Scientist: Which surface of the target does this binder cover, and what does the binder bring to it?

Colleague: The target is a surface antigen domain-containing protein from Rhodobium, perhaps one domain of it. One side of the site is an acidic helix with Asp28, Asp30, Asp31, Glu33 and Glu34. The other is more mixed: Thr60, Tyr65, Asp67, Ser68, Ser70, and a loop through Gly94, Thr95 and Asn96. The binder is a nanobody. Its CDR2 lysines, Lys53 and Lys56, face the acidic helix. Its CDR1 and CDR3 cover the mixed side. The structures and the outcomes alike are computer predictions judged at the interface, not measurements.

Scientist: Here are the starting sequences, numbered sequentially along each chain.
Target: MTIRHHPFATALLVAASLGLAGCSGEPDEDDMEEALRRDPMMSRLAEVTANQPVPQGRETTAEAYLDSLSVNKSGCAEARGAPGYVCDFKMTIGTNRSNMRSDRPGKGRFFQADDGWTYQEMR
Starting binder: QVQLVESGGGSAQPGGSLRLSCAVSGSTRFIKEAGWFRQAPGKQRELVARISKIRKKTNYADSVKGRFTISRDNGWNTVYLQSNSLKPEDSAVYYCNVRALDPDTFETYDYWGQGTQVTVSS

Predicted complex (target, then binder):
């Protein structure tokens, strides 16, 4: 029995796209940075930093501070009982002249929400 | 500091394709976005395509939408411009651009390559 389908890509495209889209794909370091920038702790730190005196000629906005974030992914595994991935990572944020440049270990769940990659700290 | 070297330019026939590459050396940790610009003789330099680090957003000039695709590898060591369905009006010197934060000053700087010529026969 022949089923009337429009094979034009929409149905085939959707199936192939779903298989290739990586809807549950592991986050890369840029995705992890996106998520961490929106973490409430990071946002609060950026706001506090933006309200402090700065050297002449430096831009110290919350955005500029968050732009100094750097993430090194150590590894990820699929989350259990929740969407996304639990990842281990190291991060730095802040200026080269602060003692805050050392890599800090982090671990948490990364998942895609409506507004982008989102982070939930673990322990 | 970031240094940029373009490659992949050359001659193409109308309807043809070229893939431009921008090798990025130096510190790539603080790149915020990368782009391709072009300048034809006697014309102003114009944006062709841009890609941001955060959310990986892309932006294209109207004249290249649907024909050109910007991309990059995960480490930002190479930025690409896939240029399809080329037209004679696409002939220009193409420049790679990177905008990156200096974490010592919290200032964002633009870095430019030397350019690569693209010539599309009429």
């Amino acid at each position: 029995m022949t089923i009337r389908h429009h094979p034009f890509a929409t149905a085939l495209l959707v199936a192939a796209s779903l298989g290739l889209a990586g809807c549950s794909g592991e986050p890369d370091e840029d995705d992890m940075e996106e998520a961490l920038r929106r973490d409430p702790m990071m946002s609060r730190l950026a706001e506090v930093t933006a309200n402090q005196p700065v050297p002449q000629g430096r831009e110290t906005t919350a955005e500029a501070y968050l732009d100094s974030l750097s993430v090194n992914k150590s590894g990820c595994a699929e989350a259990r009982g929740a969407p996304g991935y639990v990842c281990d990572f190291k991060m730095t944020i802040g200026t080269n002249r602060s003692n805050m440049r050392s890599d800090r270990p982090g671990k948490g769940r990364f998942f895609q929400a409506d507004d982008g990659w989102t982070y939930q700290e673990m322990r | 500091q970031v240094q940029l070297v373009e490659s992949g330019g050359g001659s193409a026939q109308p309807g043809g394709s070229l893939r431009l590459s921008c090798a990025v050396s130096g510190s790539t940790r603080f790149i915020k976005e990368a782009g391709w610009f072009r300048q034809a003789p006697g014309k102003q330099r114009e944006l062709v395509a841009r890609i941001s680090k955060i959310r990986k957003k892309t932006n294209y000039a109207d004249s290249v939408k649907g024909r050109f695709t910007i991309s990059r590898d995960n480490g930002w060591n190479t930025v690409y411009l896939q240029s399809n369905s080329l037209k004679p009006e696409d002939s220009a010197v193409y420049y790679c651009n990177v905008r990156a934060l200096d974490p010592d000053t919290f200032e964002t700087y633009d870095y430019w390559g030397q350019g690569t010529q693209v010539t599309v026969s009429s």
Take Asp104→Tyr in CDR3 first. Is the binder a worse binder after this swap than the starting design is?

Colleague: Yes, it is predicted to bind worse. Asp104 hydrogen-bonds to the target's Asn96 and packs against it. With Tyr104 the model settles on no reliable placement, so new contacts can't be read. Perhaps the bulkier ring fits poorly where a small acid sat. The starting design stays the best so far.

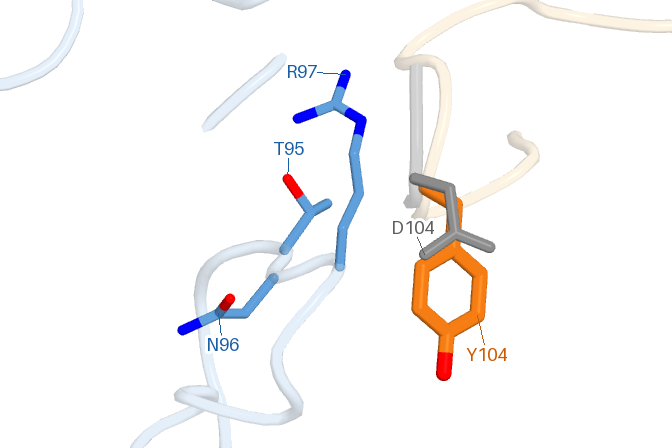
Asp104→Tyr in close-up, old side chain gray, new one orange, and target residues Thr95, Asn96 and Arg97 blue. The close-ups each come from a single predicted structure, whose polar contacts are dashed; some don't hold up in repeat predictions, and the text doesn't count them.

Scientist: I'm thinking about a candidate with four swaps: Arg55→His in CDR2, plus Pro103→Tyr, Thr105→Tyr and Phe106→Gln in CDR3. Worth it?

Colleague: Probably not; binding is predicted to fall a long way. Before the swaps, Arg55 packs on Glu34 but sits near the like-charged Arg38. Pro103 packs on Asn96, Phe106 lies against Thr60, Tyr65, Gly94 and Thr95, and Thr105 hardly meets the target. None of the replacements is placed with confidence. The loss can't be pinned on any one of them, and the starting design still leads.

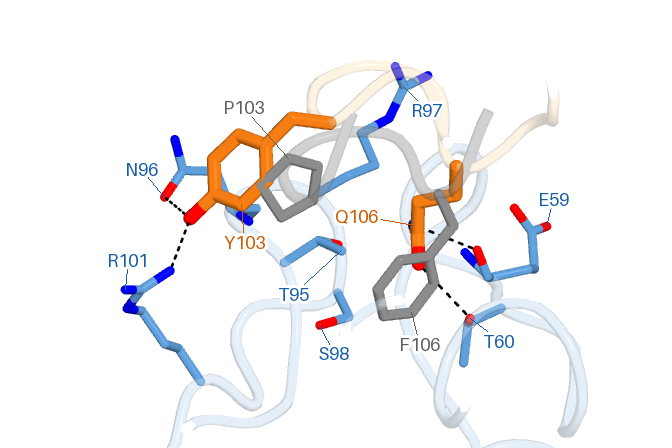
Phe106→Gln and Pro103→Tyr in close-up, with target residues including Thr60, Thr95, Asn96 and Arg101.

Scientist: Evaluate Phe106→Gln alone: better binder, worse binder, or equivalent?

Colleague: Better binder, by prediction, and it becomes the best design so far. Gln106 still packs on Thr60 and Thr95, reaches Ala64, and adds hydrogen bonds to both threonines. Phe106 offered only packing. A polar side chain likely suits these threonines better than a greasy ring. So this swap alone doesn't account for the previous candidate's fall.

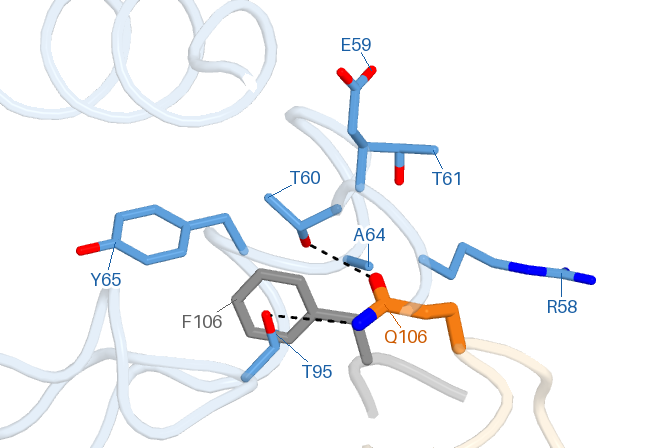
Phe106→Gln in close-up, with target residues including Thr60, Ala64, Tyr65 and Thr95.

Scientist: Next, Arg29→Lys and Lys32→His in CDR1, Arg55→Asn in CDR2 and Leu101→Ala in CDR3, together. In short, what is the expected effect on binding?

Colleague: Expected to diminish it greatly. Arg29 hydrogen-bonds to the backbone of Ser68 and Gly94. Lys32 pairs with Asp67, Arg55 pairs with Glu34, and Leu101 packs on Asp67. The new side chains have no dependable placement. Losing positive charge opposite Asp67 and Glu34 may hurt, but the four can't be separated. The Gln106 design stays in front.

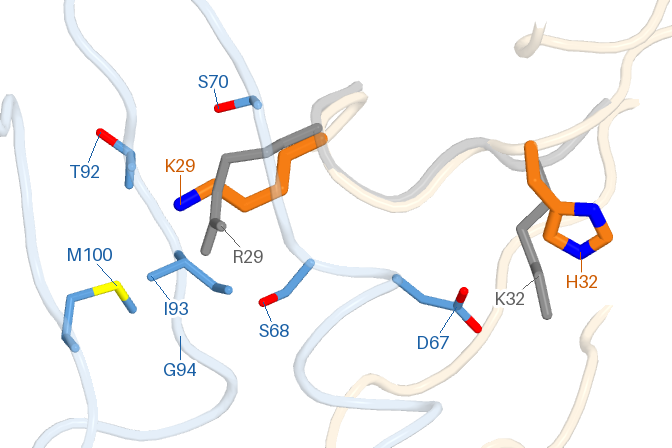
Arg29→Lys and Lys32→His, laid onto the earlier design's pose, with target residues including Asp67, Ser68, Ser70 and Gly94.

Scientist: If Lys53→Arg, Lys56→Gly and Lys57→Ala in CDR2 were made along with Gln106→Phe, would binding to the target suffer?

Colleague: Yes, it would suffer badly, according to the prediction. Lys53 pairs with Glu33, and Lys56 with Asp28 and Asp31. Lys57 has no lasting contact, while Gln106 holds Thr60 and Thr95. The model gives no trustworthy position for any replacement. Glycine at 56 removes a charge that faces two acids, a plausible part of the loss, though not an isolated one. The best design is unchanged.

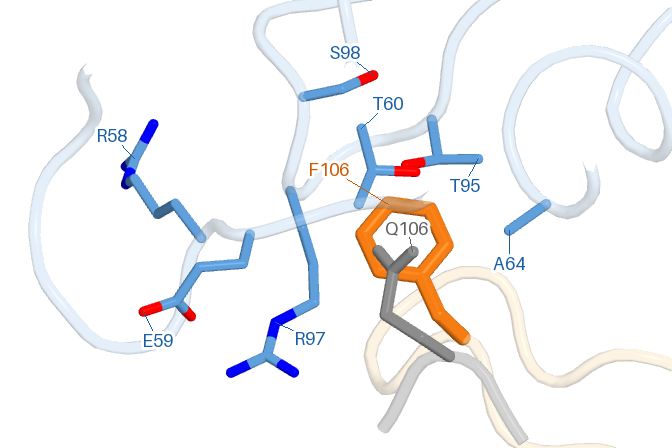
Gln106→Phe in close-up, with target residues including Glu59, Thr60, Ala64 and Thr95.

Scientist: Now Arg29→Leu, Lys56→His, Thr105→Glu and Gln106→Thr. Is that a worse binder than the best design so far?

Colleague: Yes, much worse in the predictions. The design gives up Arg29's hydrogen bonds to the backbone of Ser68 and Gly94, Lys56's salt bridges, and Gln106's grip on the two threonines. Thr105 had no steady contact to lose. The replacements again can't be placed reliably. Swapping charged Arg29 for greasy leucine may contribute, but the blame is shared. The Gln106 design is kept.

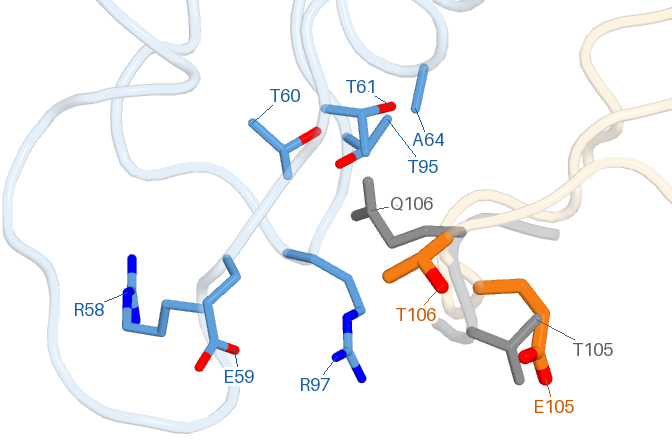
Gln106→Thr and Thr105→Glu in close-up, with target residues including Thr60, Ala64, Thr95 and Arg97.

Scientist: I'm thinking about Lys56→Gln on its own. Worth it?

Colleague: Probably not; a large drop in binding is predicted. Lys56 forms salt bridges with Asp28 and Asp31. Glutamine is polar but uncharged, so it can't replace them, and the model finds no confident position for it. With only one swap made, the loss belongs to this position. Lys56 stays in the best design so far.

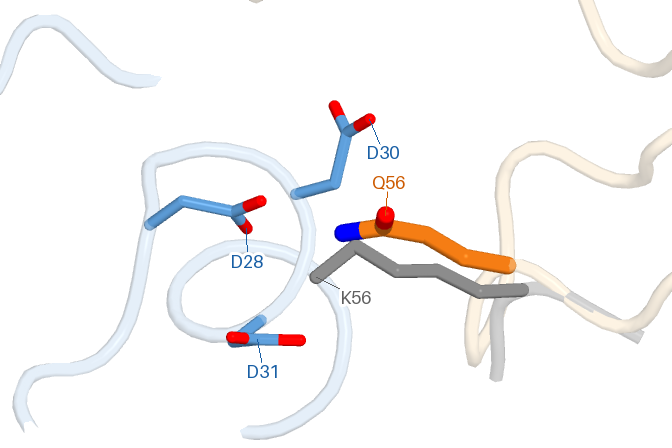
Lys56→Gln, laid onto the earlier design's pose, with target residues Asp28, Asp30 and Asp31.

Scientist: Evaluate Ile54→Val, also in CDR2: better, worse, or equivalent?

Colleague: Worse binder, the predictions say. Ile54 packs on Glu33, Glu34 and Arg37 of the helix. Val54 keeps no steady contact there, and neighboring Lys53 stops packing on Glu33. Valine is one carbon smaller, which probably leaves it short of the surface. Isoleucine is retained.

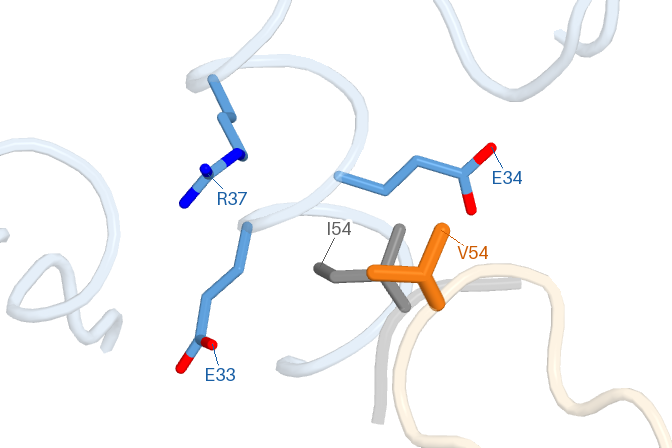
Ile54→Val in close-up, with target residues Glu33, Glu34 and Arg37.

Scientist: For Pro103→Leu in CDR3, what is the expected effect on binding?

Colleague: Expected to enhance it, so this candidate is the new best. Pro103 only grazes Thr95. Leu103 packs on Ser68, Thr95, Asn96 and Arg101, and its backbone hydrogen-bonds with that of Asn96. The larger side chain likely covers more of the loop. Arg29 also shifts its hydrogen bonds, now reaching Asn72 and the backbone of Val71.

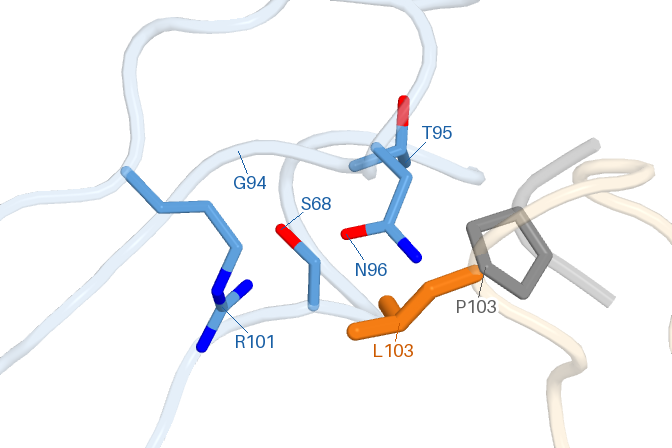
Pro103→Leu in close-up, with target residues including Ser68, Thr95, Asn96 and Arg101.

Scientist: If Arg29→Ile, Leu101→Ile, Leu103→Phe and Asp104→Pro were made on that design, would binding suffer?

Colleague: Yes, severely, as modelled. Arg29 hydrogen-bonds to Ser70 and Asn72, Leu101 packs on Asp67 and Ser68, and Leu103 covers the loop. Asp104 hydrogen-bonds to Asn96, and its backbone to Arg97. No replacement gets a dependable placement. Isoleucine can't make Arg29's side-chain hydrogen bonds, one likely cost among four swaps. The Leu103 design holds its place.

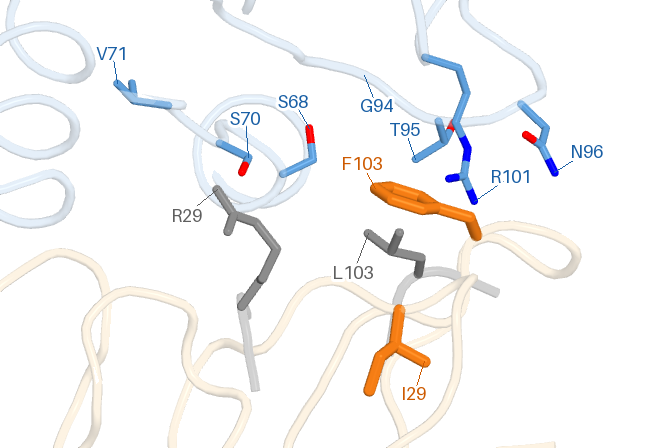
Leu103→Phe and Arg29→Ile in close-up, with target residues including Ser68, Ser70, Asn72's neighbor Val71 and Asn96.

Scientist: A gentler set: Phe30→Tyr, Lys53→Arg, Ile54→Leu and Leu101→Ile. Is it a worse binder than the best design so far?

Colleague: Yes, far worse by prediction, and the contacts don't really explain why. Tyr30 still packs on Ser68 and Ser70, and Leu54 on Glu34 and Arg37. Arg53 pairs with Asp30 where Lys53 paired with Glu33. Ile101 packs on Ala64 and Asp67, no longer on Ser68. The binder's Arg55 also ends up near the target's Arg38, a like-charge clash that may cost something. The best design is unchanged.

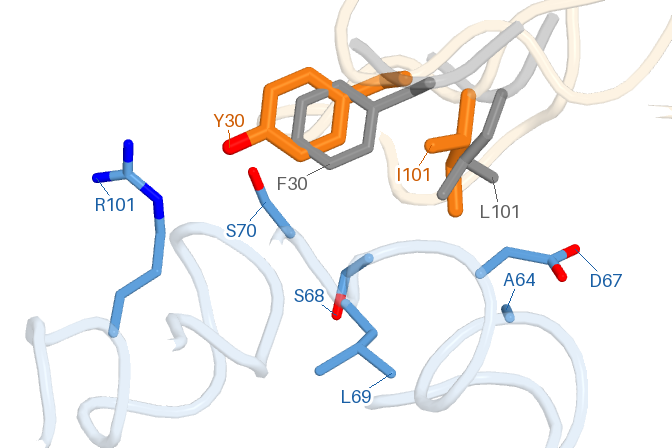
Phe30→Tyr and Leu101→Ile in close-up, with target residues including Ala64, Asp67, Ser68 and Ser70.

Scientist: What about Phe30→Ile, Lys53→Arg, Arg55→Tyr and Leu103→Met? Worth it?

Colleague: Probably not; a steep fall in binding is predicted. Ile30 loses the packing on Ser68 and Ser70. Arg53 pairs with both Asp30 and Glu33, yet the candidate still fails. Tyr55 packs on Glu34 but, being uncharged, loses the salt bridge. Met103 keeps the backbone link to Asn96 but packs on less of the loop. Arg29's hydrogen bonds to Ser70, Val71 and Asn72 go too. No single swap can be blamed, and the Leu103 design remains the one to beat.

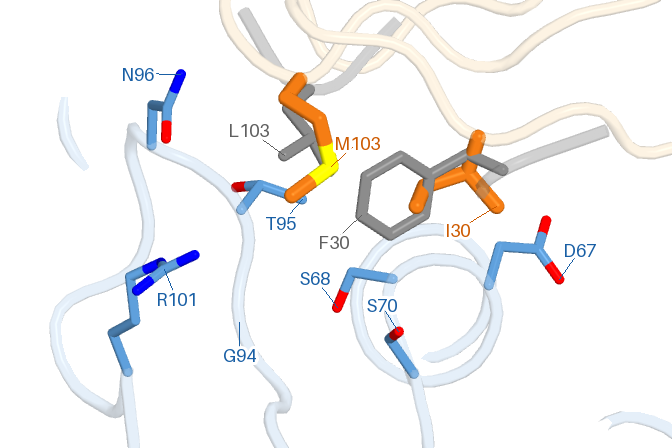
Leu103→Met and Phe30→Ile in close-up, with target residues including Ser68, Ser70, Thr95 and Asn96.

Scientist: Evaluate Lys53→Asn alone: better, worse, or equivalent?

Colleague: Worse binder, and by a wide margin in the predictions. Lys53 packs on Asp30 and pairs with Glu33; Asn53 makes only slight contact with Glu34 and Arg37. Asparagine is shorter and uncharged, which probably explains much of the loss. Ile54 also loses Glu34, and the binder's Trp76 its hydrogen bond to Asp30. Lys53 stays.

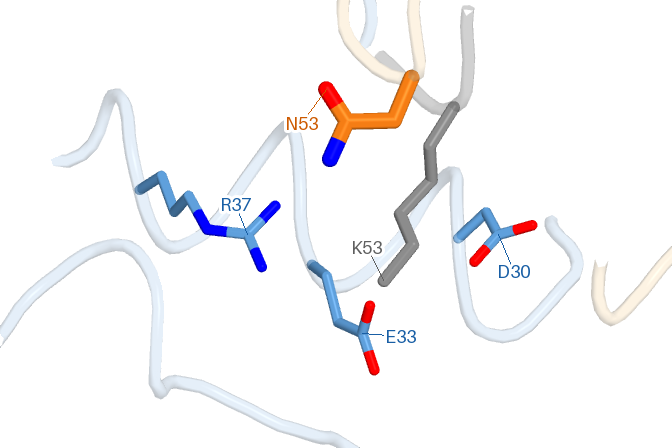
Lys53→Asn in close-up, with target residues Asp30, Glu33 and Arg37.

Scientist: Then Arg29→Lys and Phe30→Gln in CDR1, Ser52→Glu in CDR2 and Leu101→Gln in CDR3. What is the expected effect?

Colleague: Expected to enhance binding, and this becomes the best design so far. Lys29 forms a salt bridge with Glu29 of the target and keeps hydrogen bonds to Asn72 and the backbone of Val71. Gln30 packs on Ser68 and hydrogen-bonds to its backbone. Gln101 does the same with the backbone of Ala64 and Ser68. Residue 52 has no steady contact before or after. More polar partners on a polar patch may help, but the four swaps share the credit.

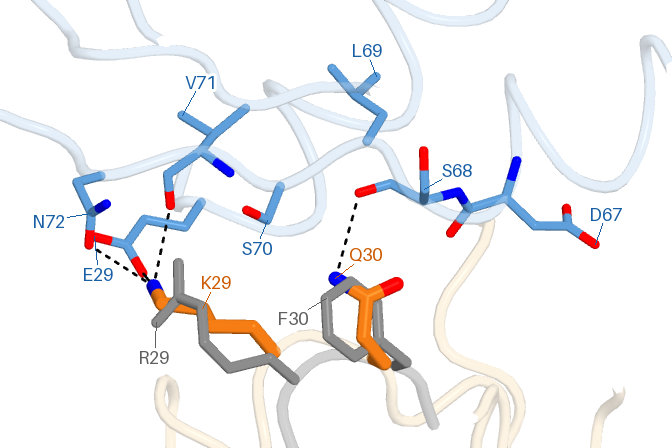
Arg29→Lys and Phe30→Gln in close-up, with target residues including Glu29, Ser68, Ser70 and Asn72.

Scientist: If Gln106→Phe were made on this design, would binding suffer?

Colleague: Yes, it would suffer, the model predicts. Gln106 hydrogen-bonds to Thr60, Thr95 and the backbone of Glu59. Phe106 packs more widely, touching Tyr65, Ser68 and Gly94 as well, but makes none of those hydrogen bonds. That agrees with the earlier gain from the reverse swap: here polar contacts seem to outweigh extra packing. Gln106 stays.

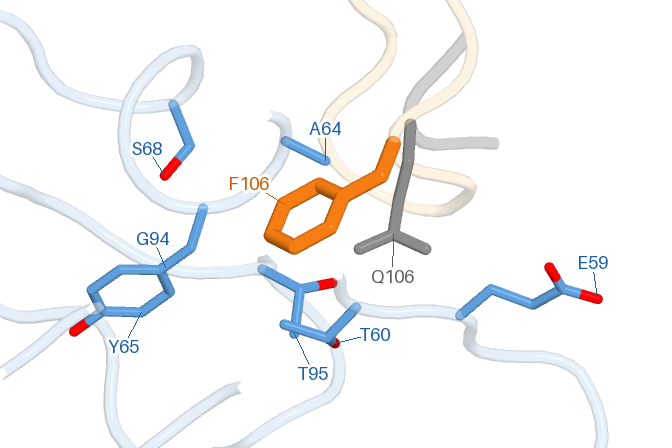
Gln106→Phe in close-up, with target residues including Thr60, Ala64, Tyr65 and Thr95.

Scientist: So which design comes out on top overall?

Colleague: The one carrying Lys29, Gln30, Glu52, Gln101, Leu103 and Gln106. It is predicted to bind far better than the start, with moderate confidence in its interface.
Final binder: QVQLVESGGGSAQPGGSLRLSCAVSGSTKQIKEAGWFRQAPGKQRELVARIEKIRKKTNYADSVKGRFTISRDNGWNTVYLQSNSLKPEDSAVYYCNVRAQDLDTQETYDYWGQGTQVTVSS

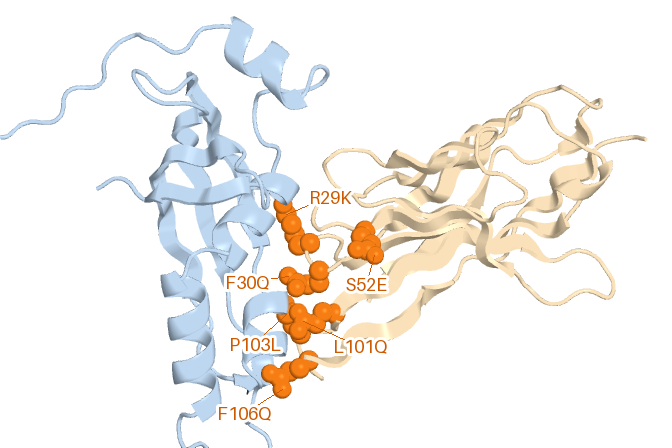
The whole final complex, target pale blue and binder pale orange, with side chains that differ from the start as orange spheres.

Scientist: What, then, does this target want from a binder?

Colleague: Above all, the predictions favor positive charge against the acidic helix. Lys56 faces Asp28 and Asp31, Lys53 faces Glu33, and losing either charge alone is very costly. Arginine at 53 appears only in failed groups, so it remains unresolved. Between them, Ile54 should keep its size, since valine falls short. Arg55 pairs with Glu34, but its replacements were never tested alone.

On the mixed side, they favor glutamine over phenylalanine at 106, beside Thr60 and Thr95, in both designs where that choice was isolated. They favor leucine over proline at 103, and Asp104 over tyrosine, next to Asn96. Polar side chains at 29, 30 and 101 suit the serine-rich patch in the best design, though only as a set. What to avoid is uncharged side chains opposite the acids, a shortened residue 54, and giving up hydrogen bonds at 106 for greasy bulk.